# Fitting a nanobody to a Bacillota N-acetyltransferase domain-containing protein

An arginine on one of the target's helices stands at the centre of this site, where four side chains of the starting nanobody meet it. Around it, this N-acetyltransferase domain-containing protein from Bacillota offers acidic residues and a largely hydrophobic pocket.

Target sequence: MGDVFDALPVLETNRLKLRKITVGDVEDMYLYCSNEEVPRYASWNPHKTITETKEAIERVLVQWDNKSLVHWGIEYKENSRLIGTIEFATWDRQHKIAEIGYALSPDYWGKGIATEAAREVIKFGFTHMDLVRIQAKCYLENIGSARVMEKAKMSFEGIIRKGLFIKGRHQDLKMYSILKEEFQSIR

Starting nanobody: QVQLQESGGGLVQAGGSLRLSCTTSGFTFSINDMSWFRQAPGEEREFVGAINLSGGRTDYADSVKGRFTISRDNAKNTFYLQMNSLKTEDTAVYYCAAYRNIGRGLFDYEKYWGQGTQVTVSS

The predicted pose of the binder on its target:
Amino acid sequence: MGDVFDALPVLETNRLKLRKITVGDVEDMYLYCSNEEVPRYASWNPHKTITETKEAIERVLVQWDNKSLVHWGIEYKENSRLIGTIEFATWDRQHKIAEIGYALSPDYWGKGIATEAAREVIKFGFTHMDLVRIQAKCYLENIGSARVMEKAKMSFEGIIRKGLFIKGRHQDLKMYSILKEEFQSIR
Amino acid sequence: QVQLQESGGGLVQAGGSLRLSCTTSGFTFSINDMSWFRQAPGEEREFVGAINLSGGRTDYADSVKGRFTISRDNAKNTFYLQMNSLKTEDTAVYYCAAYRNIGRGLFDYEKYWGQGTQVTVSS
């Protein structure tokens, strides 16, 4: 497989365009990154200024060539707005395992959008990144994220007790995964 | 204790040059990348430019492209901002920031700030 960072492909679904983020996305991204509900189950805090969001975008753009970051902006085709991001949060090339993470504007929750994006990224991972396993984790309390993983046909593997120390407490995590042979048998 | 210390600021006439330094110390972990920012009185803090440590890639705000250059000296744990063709609108306190990844998500990082150094460009 070629170097993903030199030519990150645009992925398209019925409603979504998954593309590289740009500094032009700062206003749309700030709208959801400043909402306290979005990072409720994440390691980061809501942005207090648009400058914080711009800094994060610029930082990611500098790091793009590090071969360790595979990020897509989620563009909603109907209005051309950036409504979230989806990425492989980790990529273990030796063991051929990657982990999905995403953030989505609350205005687009409950519409199957996160599932739609996740399915397309899973397809990309198995067809272009030489993966054997794609996984995802969520906090026990994050029912929405768990549902997304189930709808993306990922299997529940169990609970990682005290798997992450974030915002002053150890969090139990649900682990989900999908294997390459499972993906291939669904198609 | 983690520290970033800027130096090299001062007064310079328009058209002149300055070189700022940011020396890092006290890190028990690897820094992934670093950035320069500036803040003029009454203004919001503004991105100036950044460098990643693994690839040597840089990025610059449009207002400084072609005039400013970021570089590093790993042996001295020091990062530089070379500022050429200075303009009065470049007057600001300049800050360096260093970043440590704590995950691979867009916002999964810790940021450490320097104390700032004043740059004043007179006409």

Numbering is sequential along each chain, with no antibody scheme, and all edits are to the binder. Every structure and outcome here is computed rather than measured. Each round is compared with the current lead, the best design so far.

## p.Leu106Met

How is binding affected by p.Leu106Met?

Negatively, the prediction says. Leu106 in CDR3 nestles against target Ile21, Met29 and Val60, whereas the methionine variant cannot be placed reliably. Branched leucine may fit this greasy patch better than a longer, more flexible chain.

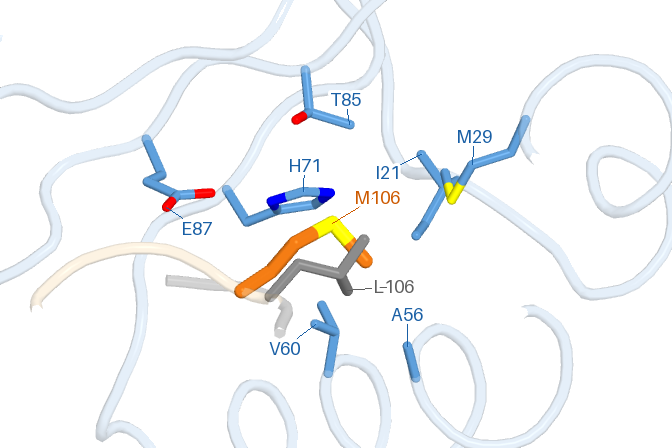
p.Leu106Met near target Ile21, Met29 and Val60, with the old side chain gray, the new one orange and target residues blue. Throughout, dashed lines are the polar contacts of just the one model drawn; a bond that most other predictions lack is treated as absent in the text.

## p.Asn101Asp

Would p.Asn101Asp hurt the binder's grip?

Yes, it is predicted to. Asn101 in CDR3 hydrogen-bonds to target Arg59. Aspartate looks like a natural partner for arginine, yet no dependable pose emerges, and the contacts do not explain why.

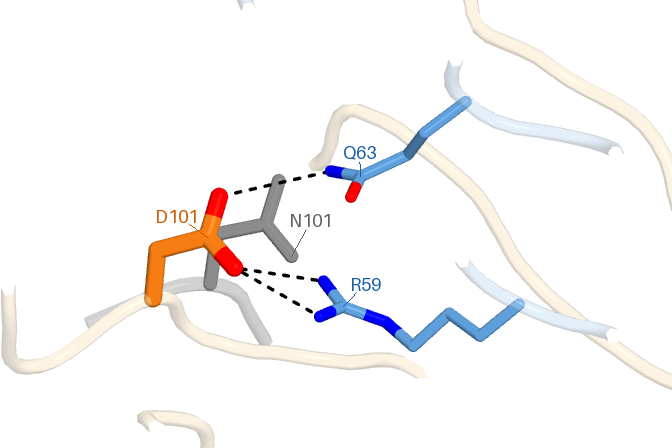
p.Asn101Asp beside target Arg59 and Gln63.

## p.Asn32Met

Where does p.Asn32Met stand relative to the current lead?

Far behind in predicted binding. Asn32 in CDR1 only grazes target Arg59 and Gln63, and the variant's placement is uncertain. Such light contact cannot explain the loss, so asparagine may help shape its loop.

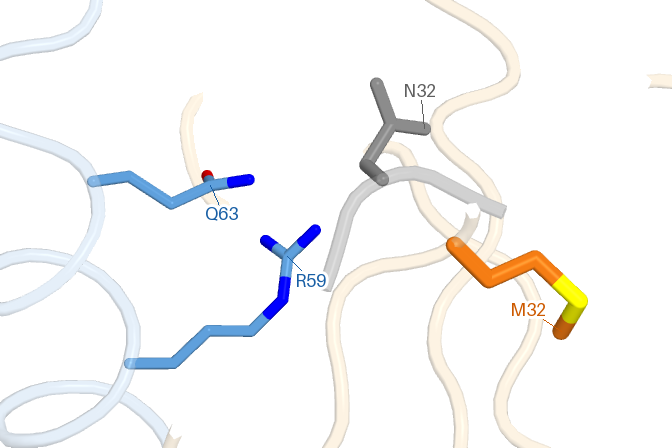
p.Asn32Met overlaid on the earlier pose, near target Arg59 and Gln63.

## p.Phe107Tyr

What does p.Phe107Tyr do to binding?

It is predicted to weaken it greatly. Phe107 in CDR3 sits among target Met29, Cys33, Trp44, His47 and Ala56. The tyrosine variant has no convincing fit, perhaps because this pocket cannot accommodate an added hydroxyl.

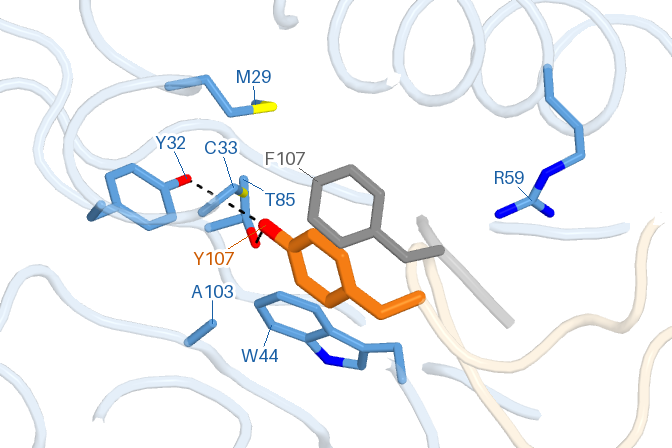
p.Phe107Tyr among target Met29, Cys33 and Trp44.

## p.Lys111Phe

Would p.Lys111Phe loosen the binder's hold?

Yes, a large loss is expected. Lys111 in CDR3 forms a salt bridge with target Glu55. An uncharged ring cannot replace that pairing, which may be why the variant lacks a settled pose.

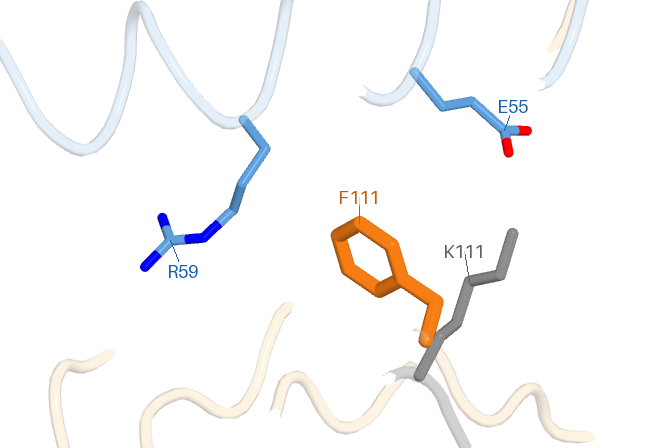
p.Lys111Phe near target Glu55 and Arg59.

## p.Arg104Lys

How does p.Arg104Lys compare with the current lead?

It is about level in predicted binding and is not kept. Arg104 in CDR3 hydrogen-bonds to the backbone of target Ser68 and touches Ala89. Lysine loses that bond and rests against target Ala89 and Thr90, suggesting that the bond is dispensable.

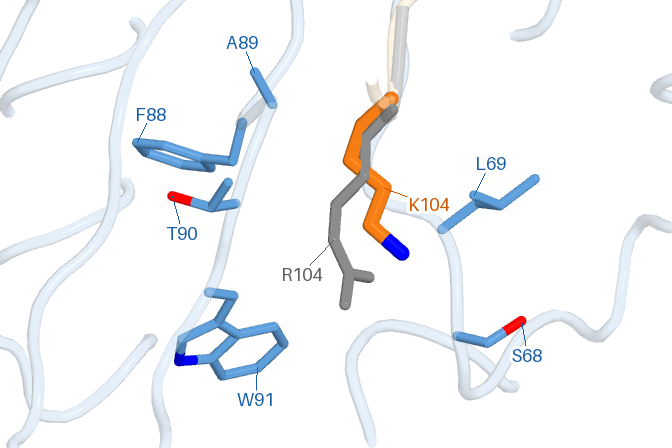
p.Arg104Lys near target Ser68, Ala89 and Thr90.

## p.Asp33Ala/p.Asn101Arg/p.Arg104Gly

How does binding respond to p.Asp33Ala/p.Asn101Arg/p.Arg104Gly?

Very poorly in the prediction, with no trustworthy pose. Alanine removes the CDR1 salt bridge to target Arg59 and hydrogen bond to Gln63. Binder Arg101 may repel that same arginine, while Gly104 lacks the side chain that reaches target Ser68. No single edit can be blamed.

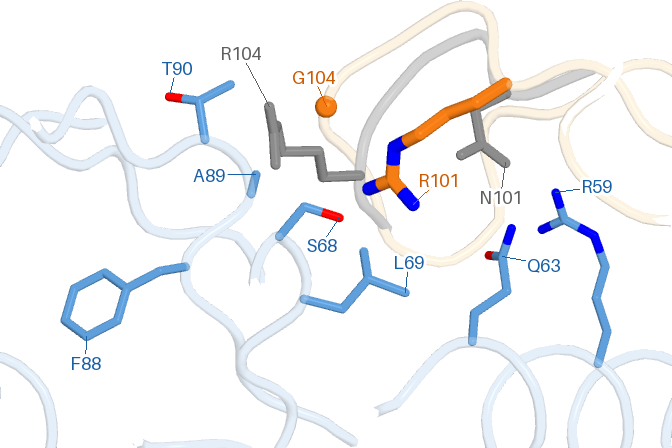
p.Asn101Arg/p.Arg104Gly overlaid on the earlier pose, near target Arg59, Ser68 and Ala89.

## p.Arg57Lys/p.Asn101Asp/p.Arg104Gly

Would p.Arg57Lys/p.Asn101Asp/p.Arg104Gly hurt binding?

No, it is actually predicted to help, and this variant becomes the current lead. Asp101 turns the hydrogen bond with target Arg59 into a salt bridge. In CDR2, position 57 trades its salt bridge with target Asp65 for packing against Asn66. Gly104 only brushes target Ala89, and framework Glu44 loses its hydrogen bond to target Thr51.

Since p.Asn101Asp fares worse alone, context seems to matter. Glycine might let CDR3 position the aspartate better, but no round isolates that effect.

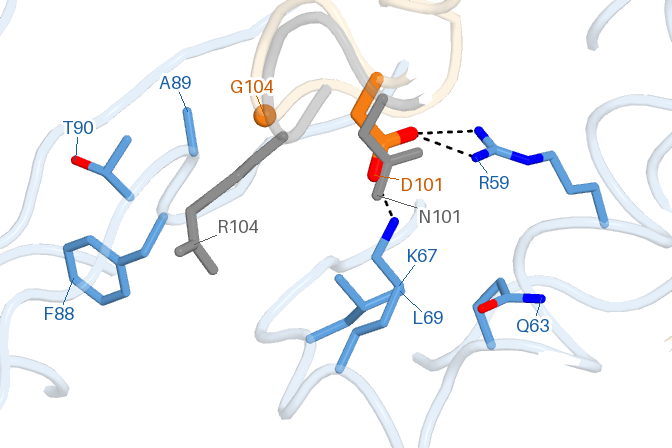
p.Asn101Asp/p.Arg104Gly near target Arg59, Gln63 and Ala89.

## p.Lys57Thr

Where does p.Lys57Thr land against the current lead?

Roughly even in modelled binding, so Lys57 stays. Both side chains lie against target Asn66, a contact that apparently needs neither length nor charge.

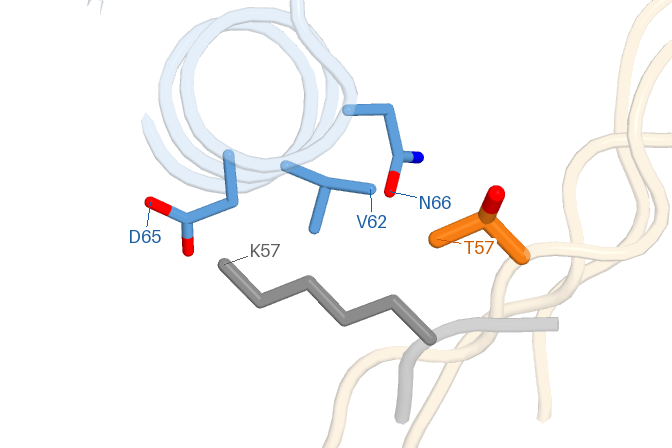
p.Lys57Thr beside target Val62, Asp65 and Asn66.

## p.Tyr109Leu

What effect does p.Tyr109Leu have on binding?

A strongly negative one is predicted. Tyr109 in CDR3 leans on target Arg59, and with leucine the pose becomes unreliable. A broad aromatic ring probably supports arginine better than a branched aliphatic chain does.

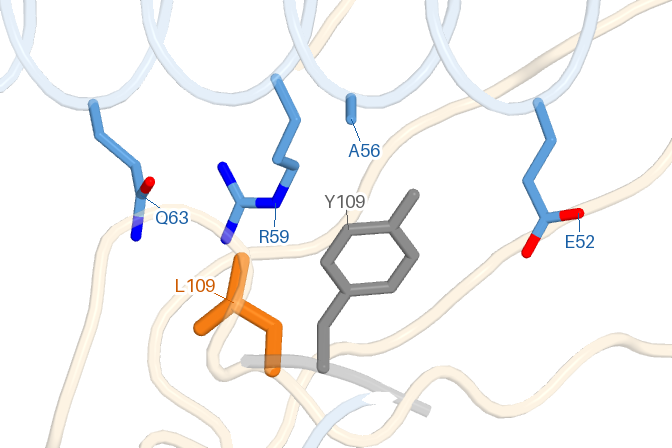
p.Tyr109Leu near target Ala56 and Arg59.

## p.Gly55Ser

Would p.Gly55Ser make the binder stick less well?

No, it is expected to stick better, and Ser55 joins the current lead. Neither residue at this CDR2 position touches the target consistently, and binder Ala50 loses its contact with target Val62. The contacts leave the gain unexplained, though serine may steady the loop.

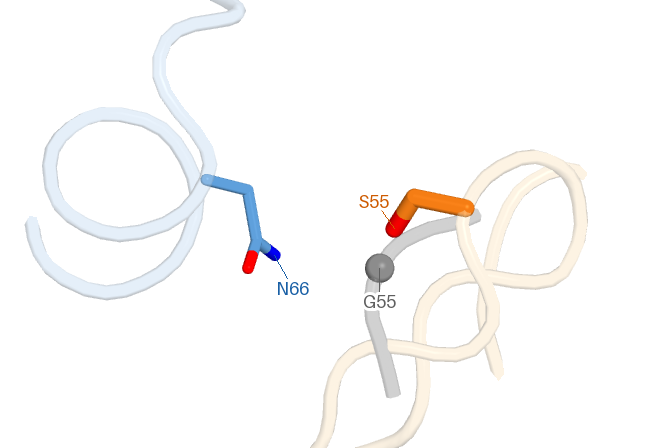
p.Gly55Ser with target Asn66.

## p.Lys57Thr alongside Ser55

Where does p.Lys57Thr stand now that the current lead carries Ser55?

Ahead in predicted binding, so it is carried forward. Lys57 here hydrogen-bonds to the backbone of target Asp65 and touches Asn66, while threonine keeps only the latter contact. That hardly explains a gain. Because the same edit is neutral without Ser55, the two residues may shape CDR2 together.

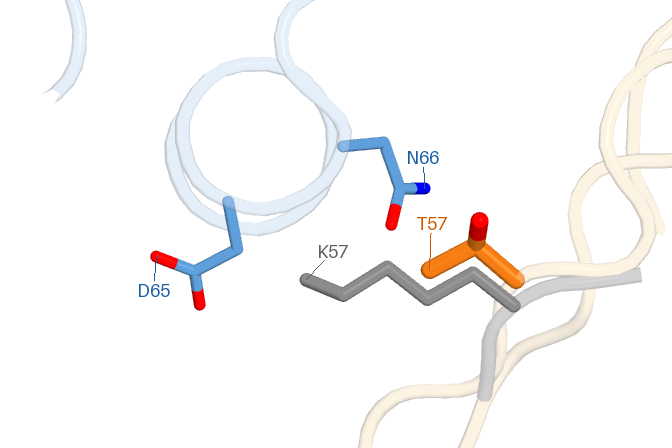
p.Lys57Thr beside target Asp65 and Asn66.

## p.Asp33Gln/p.Gly104Ile/p.Asp108Asn

How is binding affected by p.Asp33Gln/p.Gly104Ile/p.Asp108Asn?

It drops steeply in the prediction, leaving the pose in doubt. Two binder acids are neutralized: Asp33, which salt-bridges target Arg59, and Asp108 in CDR3, which hydrogen-bonds to target Ser43. Isoleucine adds bulk where glycine skims target Leu69 and Ala89. Any of these could contribute.

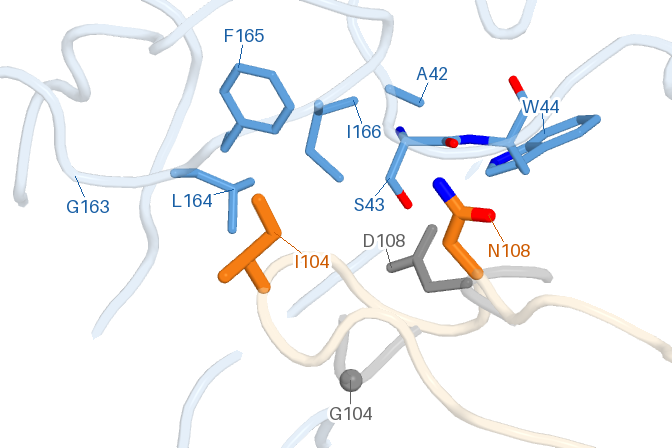
p.Gly104Ile/p.Asp108Asn overlaid on the earlier pose, near target Ser43, Trp44 and Ile166.

## p.Tyr99Asp/p.Ile102Tyr/p.Leu106Phe

Would p.Tyr99Asp/p.Ile102Tyr/p.Leu106Phe harm binding?

Yes, severe harm is predicted, with no credible placement. These CDR3 edits remove a ring from target Arg59 and enlarge the residue touching target Ser43 and Ile166. They also replace Leu106, which now contacts target Val60, Leu69, Thr85 and Glu87, its backbone hydrogen-bonding to the last. Lost packing and crowding are both plausible but cannot be separated.

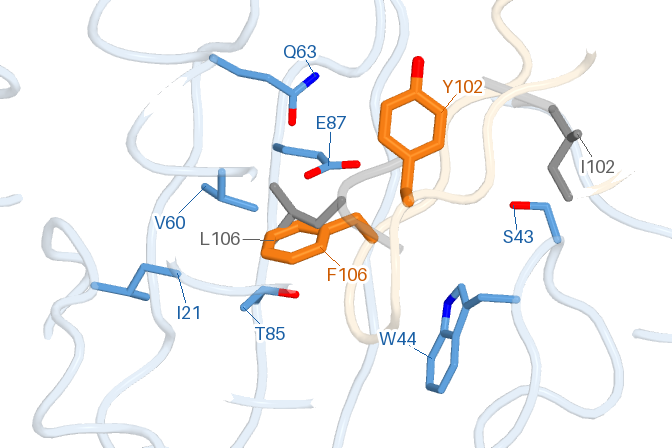
p.Ile102Tyr/p.Leu106Phe near target Ser43, Val60, Thr85 and Glu87.

## p.Phe107Ala

How does p.Phe107Ala rank against the current lead?

Far below it in computed binding, and without a clear pose. Alanine removes the ring from the pocket around target Met29, Cys33 and Trp44, probably leaving a cavity. Taken with the tyrosine round, this suggests a close match to phenylalanine.

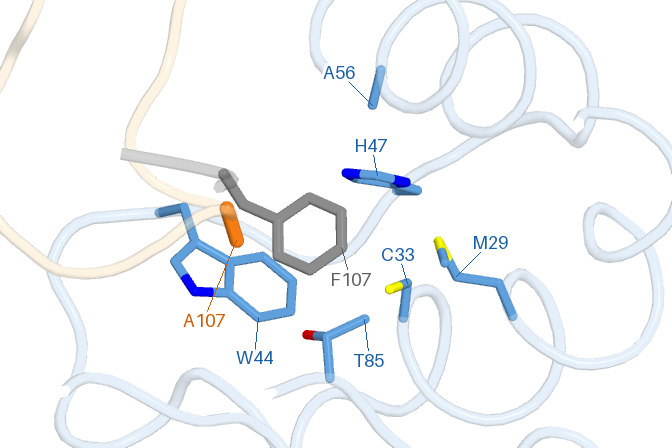
p.Phe107Ala overlaid on the earlier pose, among target Met29, Cys33, Trp44 and His47.

## p.Asp108Thr

What happens to binding with p.Asp108Thr?

It is predicted to weaken, so Asp108 stays. Threonine touches target Ser43 but loses the hydrogen bond. Binder Ala50 regains contact with target Val62, apparently without making up the difference.

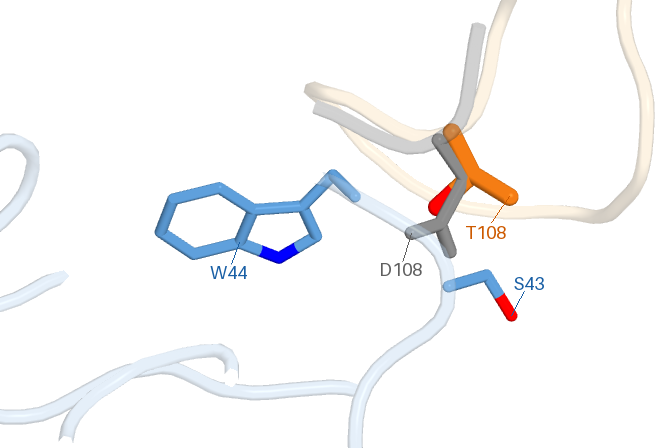
p.Asp108Thr beside target Ser43 and Trp44.

## p.Gly55Ser/p.Arg57Thr/p.Asn101Asp/p.Arg104Gly

Which design comes out best?

The one carrying these four edits, which has a confidently modelled interface and is predicted to bind far better than the start.

Final nanobody: QVQLQESGGGLVQAGGSLRLSCTTSGFTFSINDMSWFRQAPGEEREFVGAINLSSGTTDYADSVKGRFTISRDNAKNTFYLQMNSLKTEDTAVYYCAAYRDIGGGLFDYEKYWGQGTQVTVSS

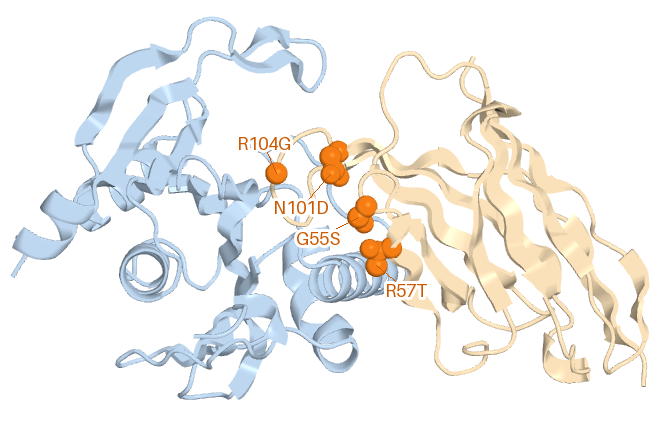
The final complex, with the target pale blue, the binder pale orange and side chains that differ from the start as orange spheres.

## What does this target want from a binder?

The predictions favor surrounding target Arg59 with acids at binder positions 33 and 101 and aromatic rings at 99 and 109, although Asp101 succeeds only in combination. They also favor binder Phe107 in the pocket by target Trp44, Leu106 against target Val60, Lys111 opposite target Glu55, and Asp108 bonded to target Ser43.

Small residues suit binder positions 55, 57 and 104 in the best design, and neighboring edits can change their value. The predictions argue against shrinking or hydroxylating the binder's Phe107, trading Tyr109 for leucine, removing the charges at 108 and 111, or placing methionine at 32 or 106.